# Shaping a minibinder for ubiquitin-conjugating enzyme E2 W

The target, ubiquitin-conjugating enzyme E2 W: MCHLFQQGEKFELEFNFGPNYPLESPQVIFVGNNVPIHPHIYSNGHICLDVLYNHWSPVQTVASICLSLQSMLSSCTKKEPPPDNATYVKTARANPKHTAWAFHDDTV

The starting minibinder, 86 residues long: QETLPKSNRLRFELVFKNDGEAEFDFDIEPVIDFYFRHFKKLPPPTQKEFIKQFKKALKKLSSTSREGKFGRRLLKKLKKYVKEQQ

Predicted complex (target, then binder):
């Protein structure tokens, strides 16, 4: 049970599909003025979710990605940014698929 | 919210409900059509493997959830398409 997010809170999500979708994952970012505060969501809207990167599979759909995001947000126990948020946001590109992600456990 | 763009972009809202569950505010039929357009570009062996894995994932969803209902609709369209290509 996670009640860290209030009823009626709204967050705008954007999917951008590249020419190689669905062989490659879409870009999925939070946009706008209200980005969720979560240990896997950077303040610039970038999302650290393995199904978008090292666990991407052509069987993932918009719905399955949304279910993964819903599960990630609902399982949150602390409303805090990633530990490296400030450093990441300072050097990040606008498109997280152009970022050289350094997941500690991001190999397939 | 705009309807699904003709470009490669979708935007919609995630809205938190009373029980702490997040819900996406999108129209499912345009999303199904958008997904189906991209599915058609996959090689036939990949399409068949996709359907196999999608069935496995769908079994993990509640049969009464929005996601389960969405997934069953999508699966039906995918299977029909693949059958018609044979």
């Amino acid at each position: 049970m996670c009640h860290l997010f209030q009823q009626g809170e709204k967050f705008e999500l954007e999917f951008n599909f590249g020419p190689n979708y669905p062989l490659e994952s879409p870009q999925v970012i939070f946009v706008g003025n209200n980005v969720p505060i979560h240990p896997h969501i950077y303040s610039n809207g970038h999302i650290c979710l393995d199904v978008l990167y090292n666990h991407w599979s052509p069987v993932q759909t918009v719905a399955s990605i949304c279910l993964s995001l819903q599960s990630m947000l609902s399982s949150c126990t602390k409303k805090e940014p990633p530990p490296d948020n400030a450093t990441y946001v300072k050097t990040a590109r606008a498109n997280p698929k152009h970022t050289a992600w350094a997941f500690h456990d991001d190999t397939v | 919210q705009e309807t699904l763009p003709k470009s490669n972009r979708l935007r919609f809202e995630l809205v938190f409900k009373n029980d702490g569950e997040a819900e996406f505010d999108f129209d499912i039929e345009p999303v199904i059509d958008f997904y189906f357009r991209h599915f058609k570009k996959l090689p036939p062996p990949t399409q068949k493997e996709f359907i196999k894995q999608f069935k496995k994932a769908l079994k993990k969803l509640s049969s009464t959830s929005r996601e389960g209902k969405f997934g069953r609709r999508l699966l039906k369209k995918l299977k029909k398409y693949v059958k018609e290509q044979q």

The site combines an exposed strand edge, around target Gly8 to Phe17, with a helix carrying target Val62, Cys66 and Leu73, and loops around target Tyr21 and Thr61. The binder's first strand pairs with that edge through backbone hydrogen bonds, while its second strand and helices cover the neighbouring surface.

All structures and changes in binding here come from computation, not measurement. Each design mutates the parent sequence, meaning the best binder so far. Residues belong to the binder unless marked as the target's.

## 1. His38 and Phe50

Problem: His38 rests on target Tyr21, and Phe50 on target Pro58. What does tryptophan in place of each do?

Solution: The design is level with its parent by the score and is not kept. Trp38 adds target Pro22, while Trp50 trades target Pro58 for that same proline. The larger rings seem mostly to redistribute contact.

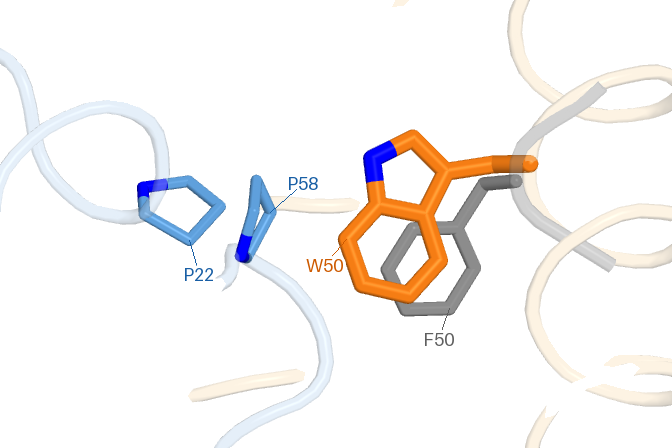
Tryptophan in place of Phe50, overlaid near target Pro22 and Pro58, with the old side chain gray, the new orange and target residues blue. Throughout, dashed lines are the polar contacts of just the one model drawn; some don't hold up in repeat predictions, and the text doesn't count them.

## 2. Gln53

Problem: Gln53, in the second helix, has no steady target contact. Does aspartate in its place matter?

Solution: Predicted binding is about the same, so the parent sequence stays. Asp53 finds no partner either, which probably makes its charge unimportant.

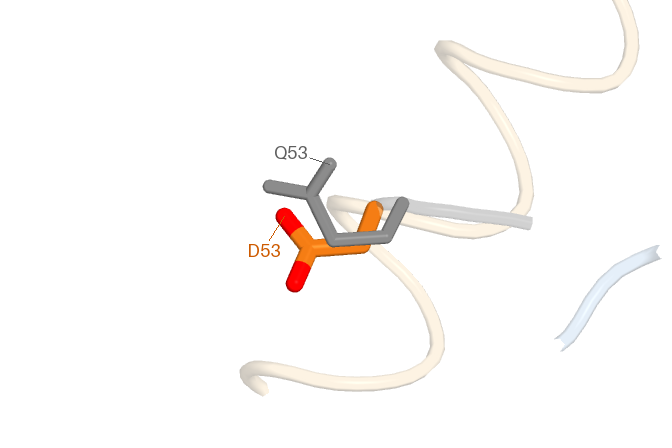
Aspartate in place of Gln53, overlaid, with no target residue near enough to draw.

## 3. Phe34 and Leu42

Problem: Phe34 lies against target Phe17, and loop residue Leu42 grazes target Pro22. What follows from valine in place of Phe34 and tryptophan in place of Leu42?

Solution: The score hardly moves, and neither is retained. Val34 still meets target Phe17, and Trp42 covers target Pro22 and Leu23. A gain may offset a loss, or both may be neutral.

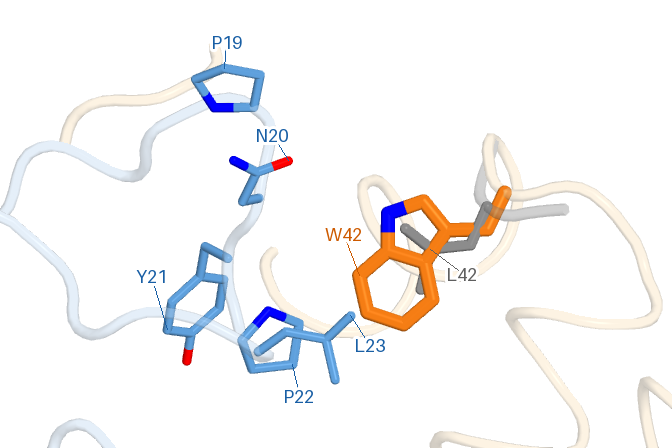
Tryptophan in place of Leu42, overlaid beside target Pro19 through Leu23.

## 4. Arg9

Problem: Arg9, on the pairing strand, lies along target Glu14. How does serine in its place fare?

Solution: Expected binding is comparable, and arginine stays. Ser9 touches target Asn16 instead, suggesting that this parent does not depend on a long, positive side chain here.

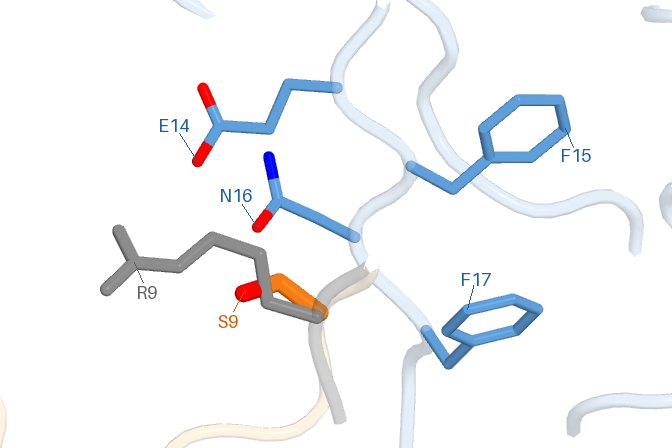
Serine in place of Arg9, opposite target Glu14 through Phe17.

## 5. Asn8 and Asp19

Problem: Asn8 touches target Phe17 and pairs with its backbone, while Asp19 only brushes target His3. What about tryptophan in place of Asn8 and leucine in place of Asp19?

Solution: The design is inferior by the score and is dropped. It has no reliably modelled pose, so contacts cannot explain the loss or assign it to either loop mutation.

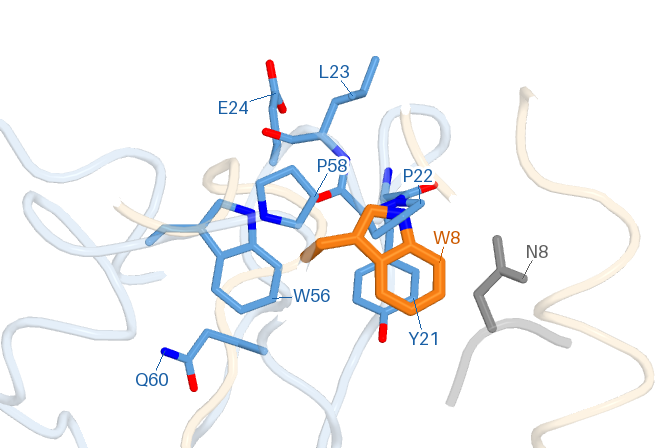
Tryptophan in place of Asn8, laid onto the parent's pose, with target residues including Tyr21, Trp56 and Pro58.

## 6. Asn8

Problem: Asn8 still sits against target Phe17. What does tyrosine in its place do alone?

Solution: It roughly ties with the parent by the score and is not adopted. Tyr8 keeps both the packing and the backbone hydrogen bond, which plausibly needs no particular side chain.

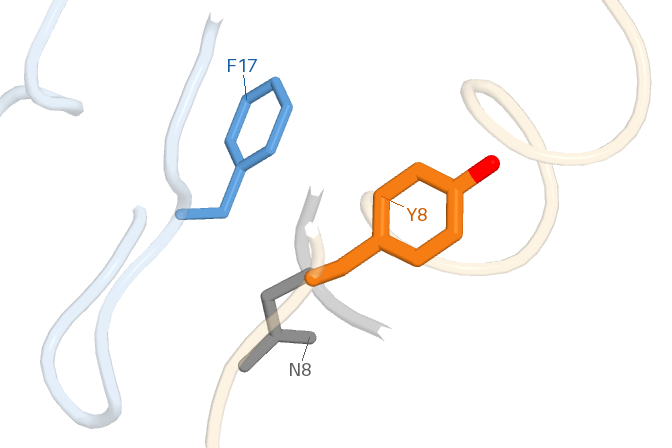
Tyrosine in place of Asn8, beside target Phe17.

## 7. Gly71

Problem: Gly71, in the third helix, makes no lasting target contact. What happens with aspartate in its place?

Solution: This design is expected to be a much stronger binder and becomes the parent sequence. Asp71 hydrogen-bonds to target Thr61, and nearby Glu67 gains target Ala63. The new bond probably anchors the helix, and replacing flexible glycine may also steady it.

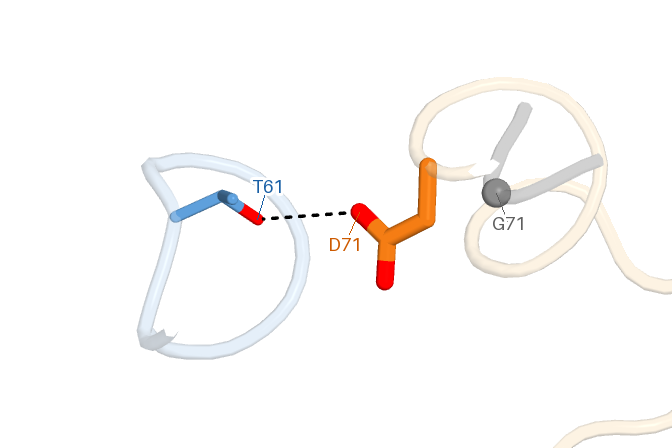
Aspartate in place of Gly71, with target Thr61.

## 8. Gln1 and Phe24

Problem: Gln1 has no steady partner, while Phe24, on the second strand, covers target Cys66. What comes of asparagine in place of Gln1 and leucine in place of Phe24?

Solution: The pair is far inferior by the score and is discarded. Asn1 stays free, Leu24 touches target Ala63 and Cys66, and Arg9 loses its salt bridge to target Glu14. The missing ring is the likelier cause, though it is not tested alone.

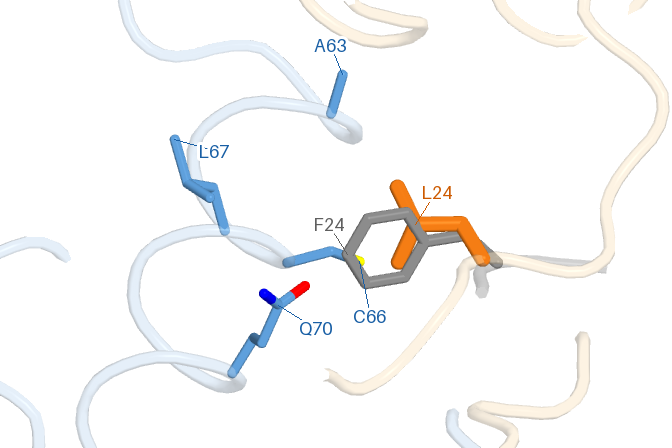
Leucine in place of Phe24, facing target Ala63, Cys66, Leu67 and Gln70.

## 9. Phe24 and Phe54

Problem: Phe24 meets target Cys66, and Phe54 lies on target Val59 and Thr61. How do tyrosine in place of Phe24 and valine in place of Phe54 perform?

Solution: A much weaker binder is expected, so the parent stands. Tyr24 keeps its contact, but Val54 loses both partners, and Tyr35 lets go of target Pro22 and Pro58. Valine is probably too short, although the added hydroxyl may also cost something.

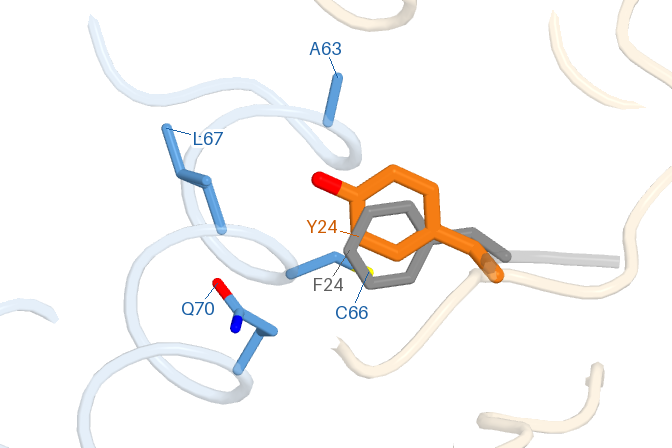
Tyrosine in place of Phe24, near target Ala63, Cys66, Leu67 and Gln70.

## 10. Leu10 and Asp19

Problem: Leu10 pairs with the backbone of target Phe15 and touches target Val62; Asp19 has no stable contact. What about valine in place of Leu10 and tyrosine in place of Asp19?

Solution: By the score this is far inferior, and both are dropped. Val10 keeps the pairing but touches target Phe17 instead of Val62, Tyr19 finds no partner, and the Arg9 salt bridge disappears. Shorter reach at position 10 may be responsible, but neither mutation is isolated.

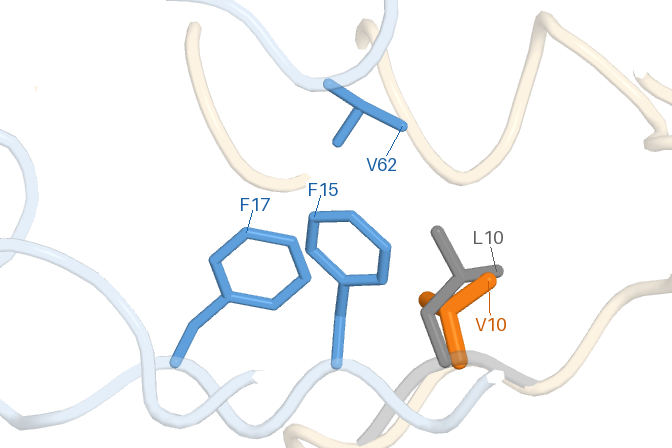
Valine in place of Leu10, among target Phe15, Phe17 and Val62.

## 11. Arg9 and Phe24

Problem: Arg9 forms a salt bridge with target Glu14 and a hydrogen bond with target Asn16; Phe24 covers target Cys66. What do histidine in place of Arg9 and methionine in place of Phe24 bring?

Solution: Predicted binding is much weaker, and the parent is retained. His9 touches target Asn16 without either bond, and Met24 meets target Ala63 and Cys66. Since an earlier parent tolerates Ser9, suspicion leans toward position 24, though the lost bonds could matter now.

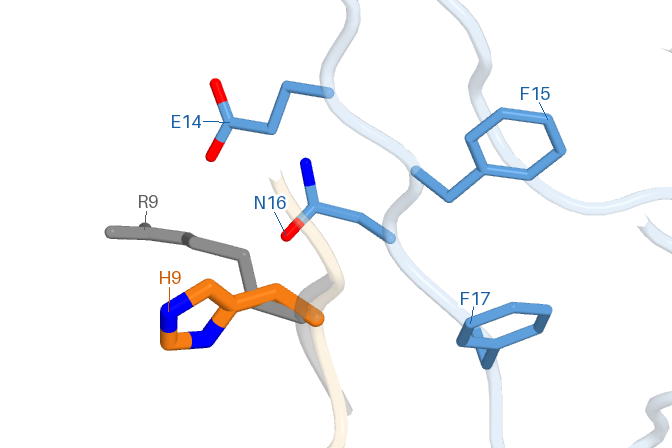
Histidine in place of Arg9, opposite target Glu14 through Phe17.

## 12. Phe12 and Phe70

Problem: Phe12 nestles among target Leu13, Phe15, Val62 and Cys66, while Phe70 rests on target Thr61 and Ala63. What does tyrosine in place of each do?

Solution: The design is far inferior by the score and is set aside. Tyr12 keeps its backbone bond but stops packing against target Leu13 and Cys66, and Tyr70 loses steady contact. Hydroxyls are costly to bury without a partner, which could apply at either position.

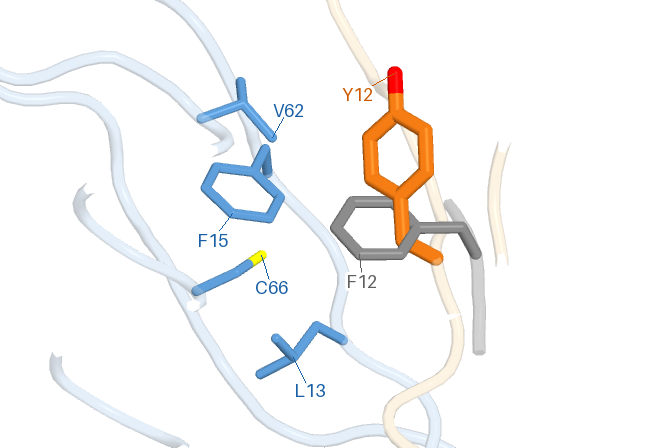
Tyrosine in place of Phe12, among target Leu13, Phe15, Val62 and Cys66.

## 13. Glu67

Problem: Glu67, in the third helix, lies across target Ala63 and Leu67. How does aspartate in its place compare?

Solution: It is expected to be a much weaker binder, so glutamate stays. Asp67 only skims target Leu67, and Ala22 loses target Gln70. With the charge unchanged, length appears to matter.

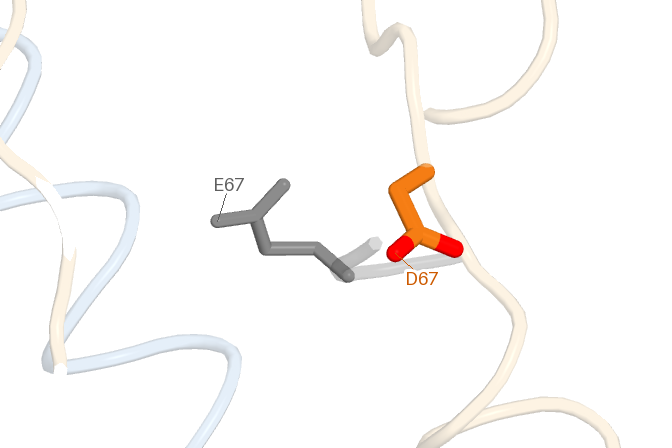
Aspartate in place of Glu67, overlaid, with no target residue drawn.

## 14. Glu67 again

Problem: Glu67's partners, target Ala63 and Leu67, are both nonpolar. What happens with valine in place of Glu67?

Solution: This too is far inferior by the score and is not kept. Val67 reaches only target Ala63. Both shorter replacements suggest that glutamate's carbon chain serves to span the distance to target Leu67.

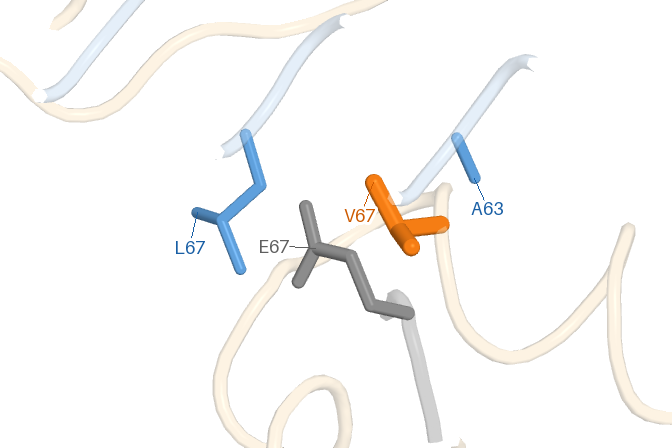
Valine in place of Glu67, with target Ala63 and Leu67.

## 15. Arg11

Problem: Arg11 lies alongside target Glu14 in a cross-strand salt bridge. What does tyrosine in its place change?

Solution: Much weaker binding is predicted, and arginine remains. Tyr11 touches and hydrogen-bonds to target Glu14, but a neutral hydroxyl apparently cannot replace the charge pairing. Leu10 also slips off target Val62.

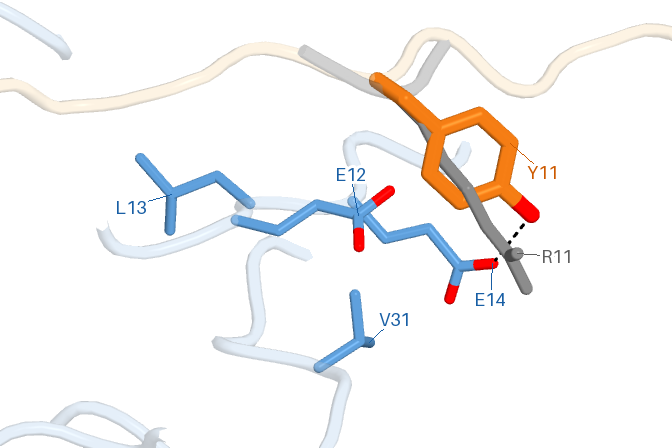
Tyrosine in place of Arg11, near target Glu12, Leu13, Glu14 and Val31.

## 16. Phe54

Problem: Phe54, in the second helix, presses on target Val59 and Thr61. How does tyrosine in its place fare?

Solution: The mutation is far inferior by the score and is rejected. Tyr54 retains only target Thr61, and Phe26 loses target Val62. Together with the valine variant, this suggests a close fit for phenylalanine.

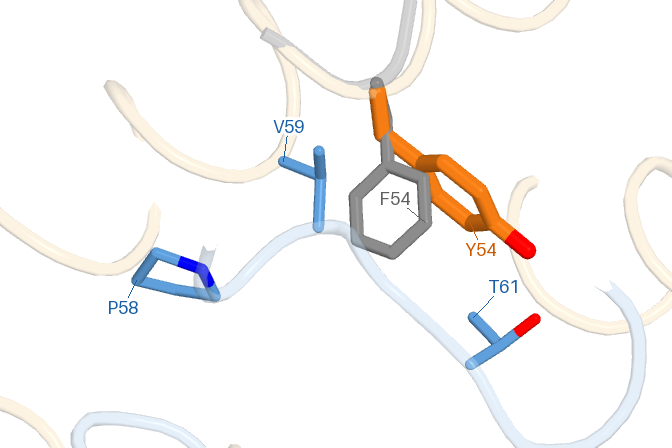
Tyrosine in place of Phe54, beside target Pro58, Val59 and Thr61.

## 17. Leu14

Problem: Leu14 pairs with the backbone of target Phe11 and touches target Leu13 and Phe30. What follows from methionine in its place?

Solution: The design is superior by the score and becomes the parent sequence. Met14 keeps the pairing and target Phe30, exchanging target Leu13 for Leu73. Its flexible, unbranched chain probably reaches the target helix more easily.

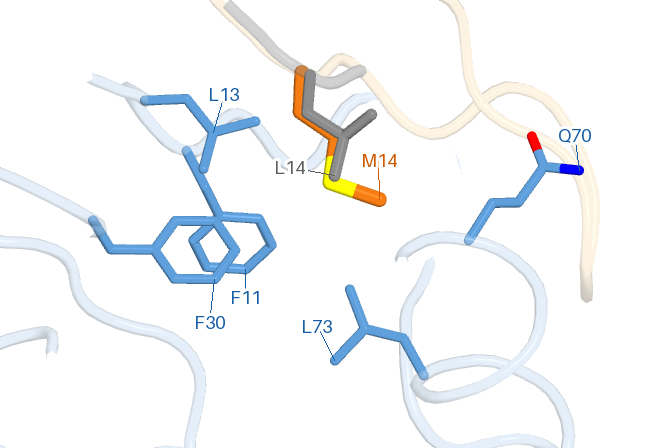
Methionine in place of Leu14, among target Phe11, Leu13, Phe30, Gln70 and Leu73.

## 18. Phe16 and Asp71

Problem: Phe16 touches target Phe5, Phe11 and Leu73 and pairs with target Gly8 and Glu9; Asp71 bonds to target Thr61. What about threonine in place of Phe16 and tyrosine in place of Asp71?

Solution: A stronger binder is expected, and both enter the parent sequence. Thr16 gives up target Leu73 but keeps the pairing and adds hydrogen bonds to the backbone of target Gln6 and Glu9. Tyr71 packs against and bonds to target Thr61 and Ser64, and also bonds to the backbone of target Val59. Either set of polar contacts could explain the gain.

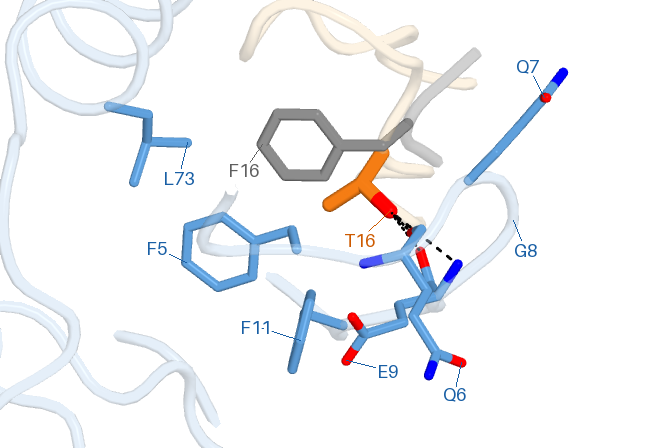
Threonine in place of Phe16, with target Phe5 through Glu9, Phe11 and Leu73.

## 19. Tyr35

Problem: Tyr35, in the first helix, lies on target Tyr21 and Pro22 and hydrogen-bonds to the backbone of target Pro58. What does valine in its place do?

Solution: It is far inferior by the score, and tyrosine stays. Val35 scarcely reaches target Tyr21, Leu42 and Phe50 lose target Leu23, and Phe54 loses target Thr61. Tyrosine likely bridges two target loops and positions its neighbours.

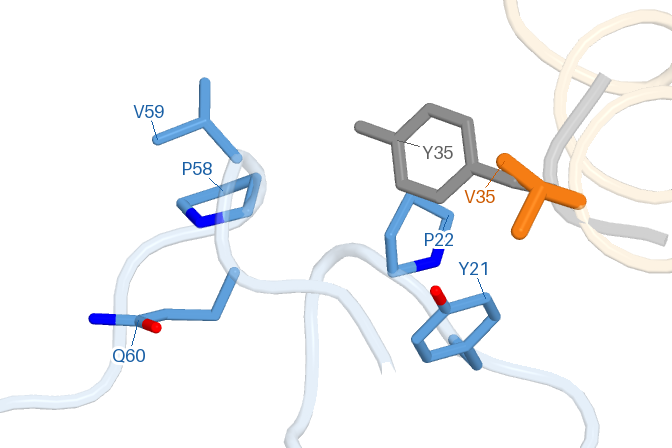
Valine in place of Tyr35, near target Tyr21, Pro22 and Pro58 through Gln60.

## What the target wants

The best sequence is that of design 18: QETLPKSNRLRFEMVTKNDGEAEFDFDIEPVIDFYFRHFKKLPPPTQKEFIKQFKKALKKLSSTSREGKFYRRLLKKLKKYVKEQQ

It carries Met14, Thr16 and Tyr71, has a confidently modelled interface, and is far superior to the start by the score.

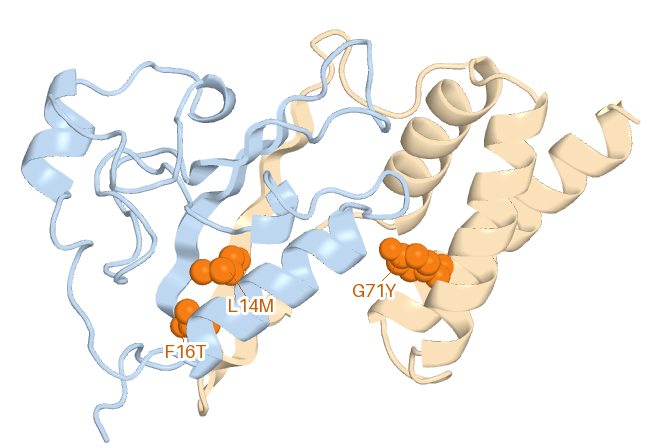
The final complex, with the target pale blue, the binder pale orange and the mutated side chains as orange spheres.

The predictions favor a paired strand with Leu10, Phe12 and flexible Met14 against the target's nonpolar surface, and positive Arg11 opposite target Glu14. Around it, they favor a hydrogen-bonding side chain at 71 for target Thr61, Tyr35 between the target loops, phenylalanine at 54 and glutamate's reach at 67. Support for Leu10, Phe12, Thr16, Phe24 and Phe70, and for tyrosine over aspartate at 71, rests on paired mutations.

They disfavor shortening residues 35 and 67, replacing Arg11 with neutral tyrosine, and adding hydroxyls to closely packed phenylalanines. Extra aromatic bulk at 8, 38, 42 and 50 brings no predicted gain in the combinations tried.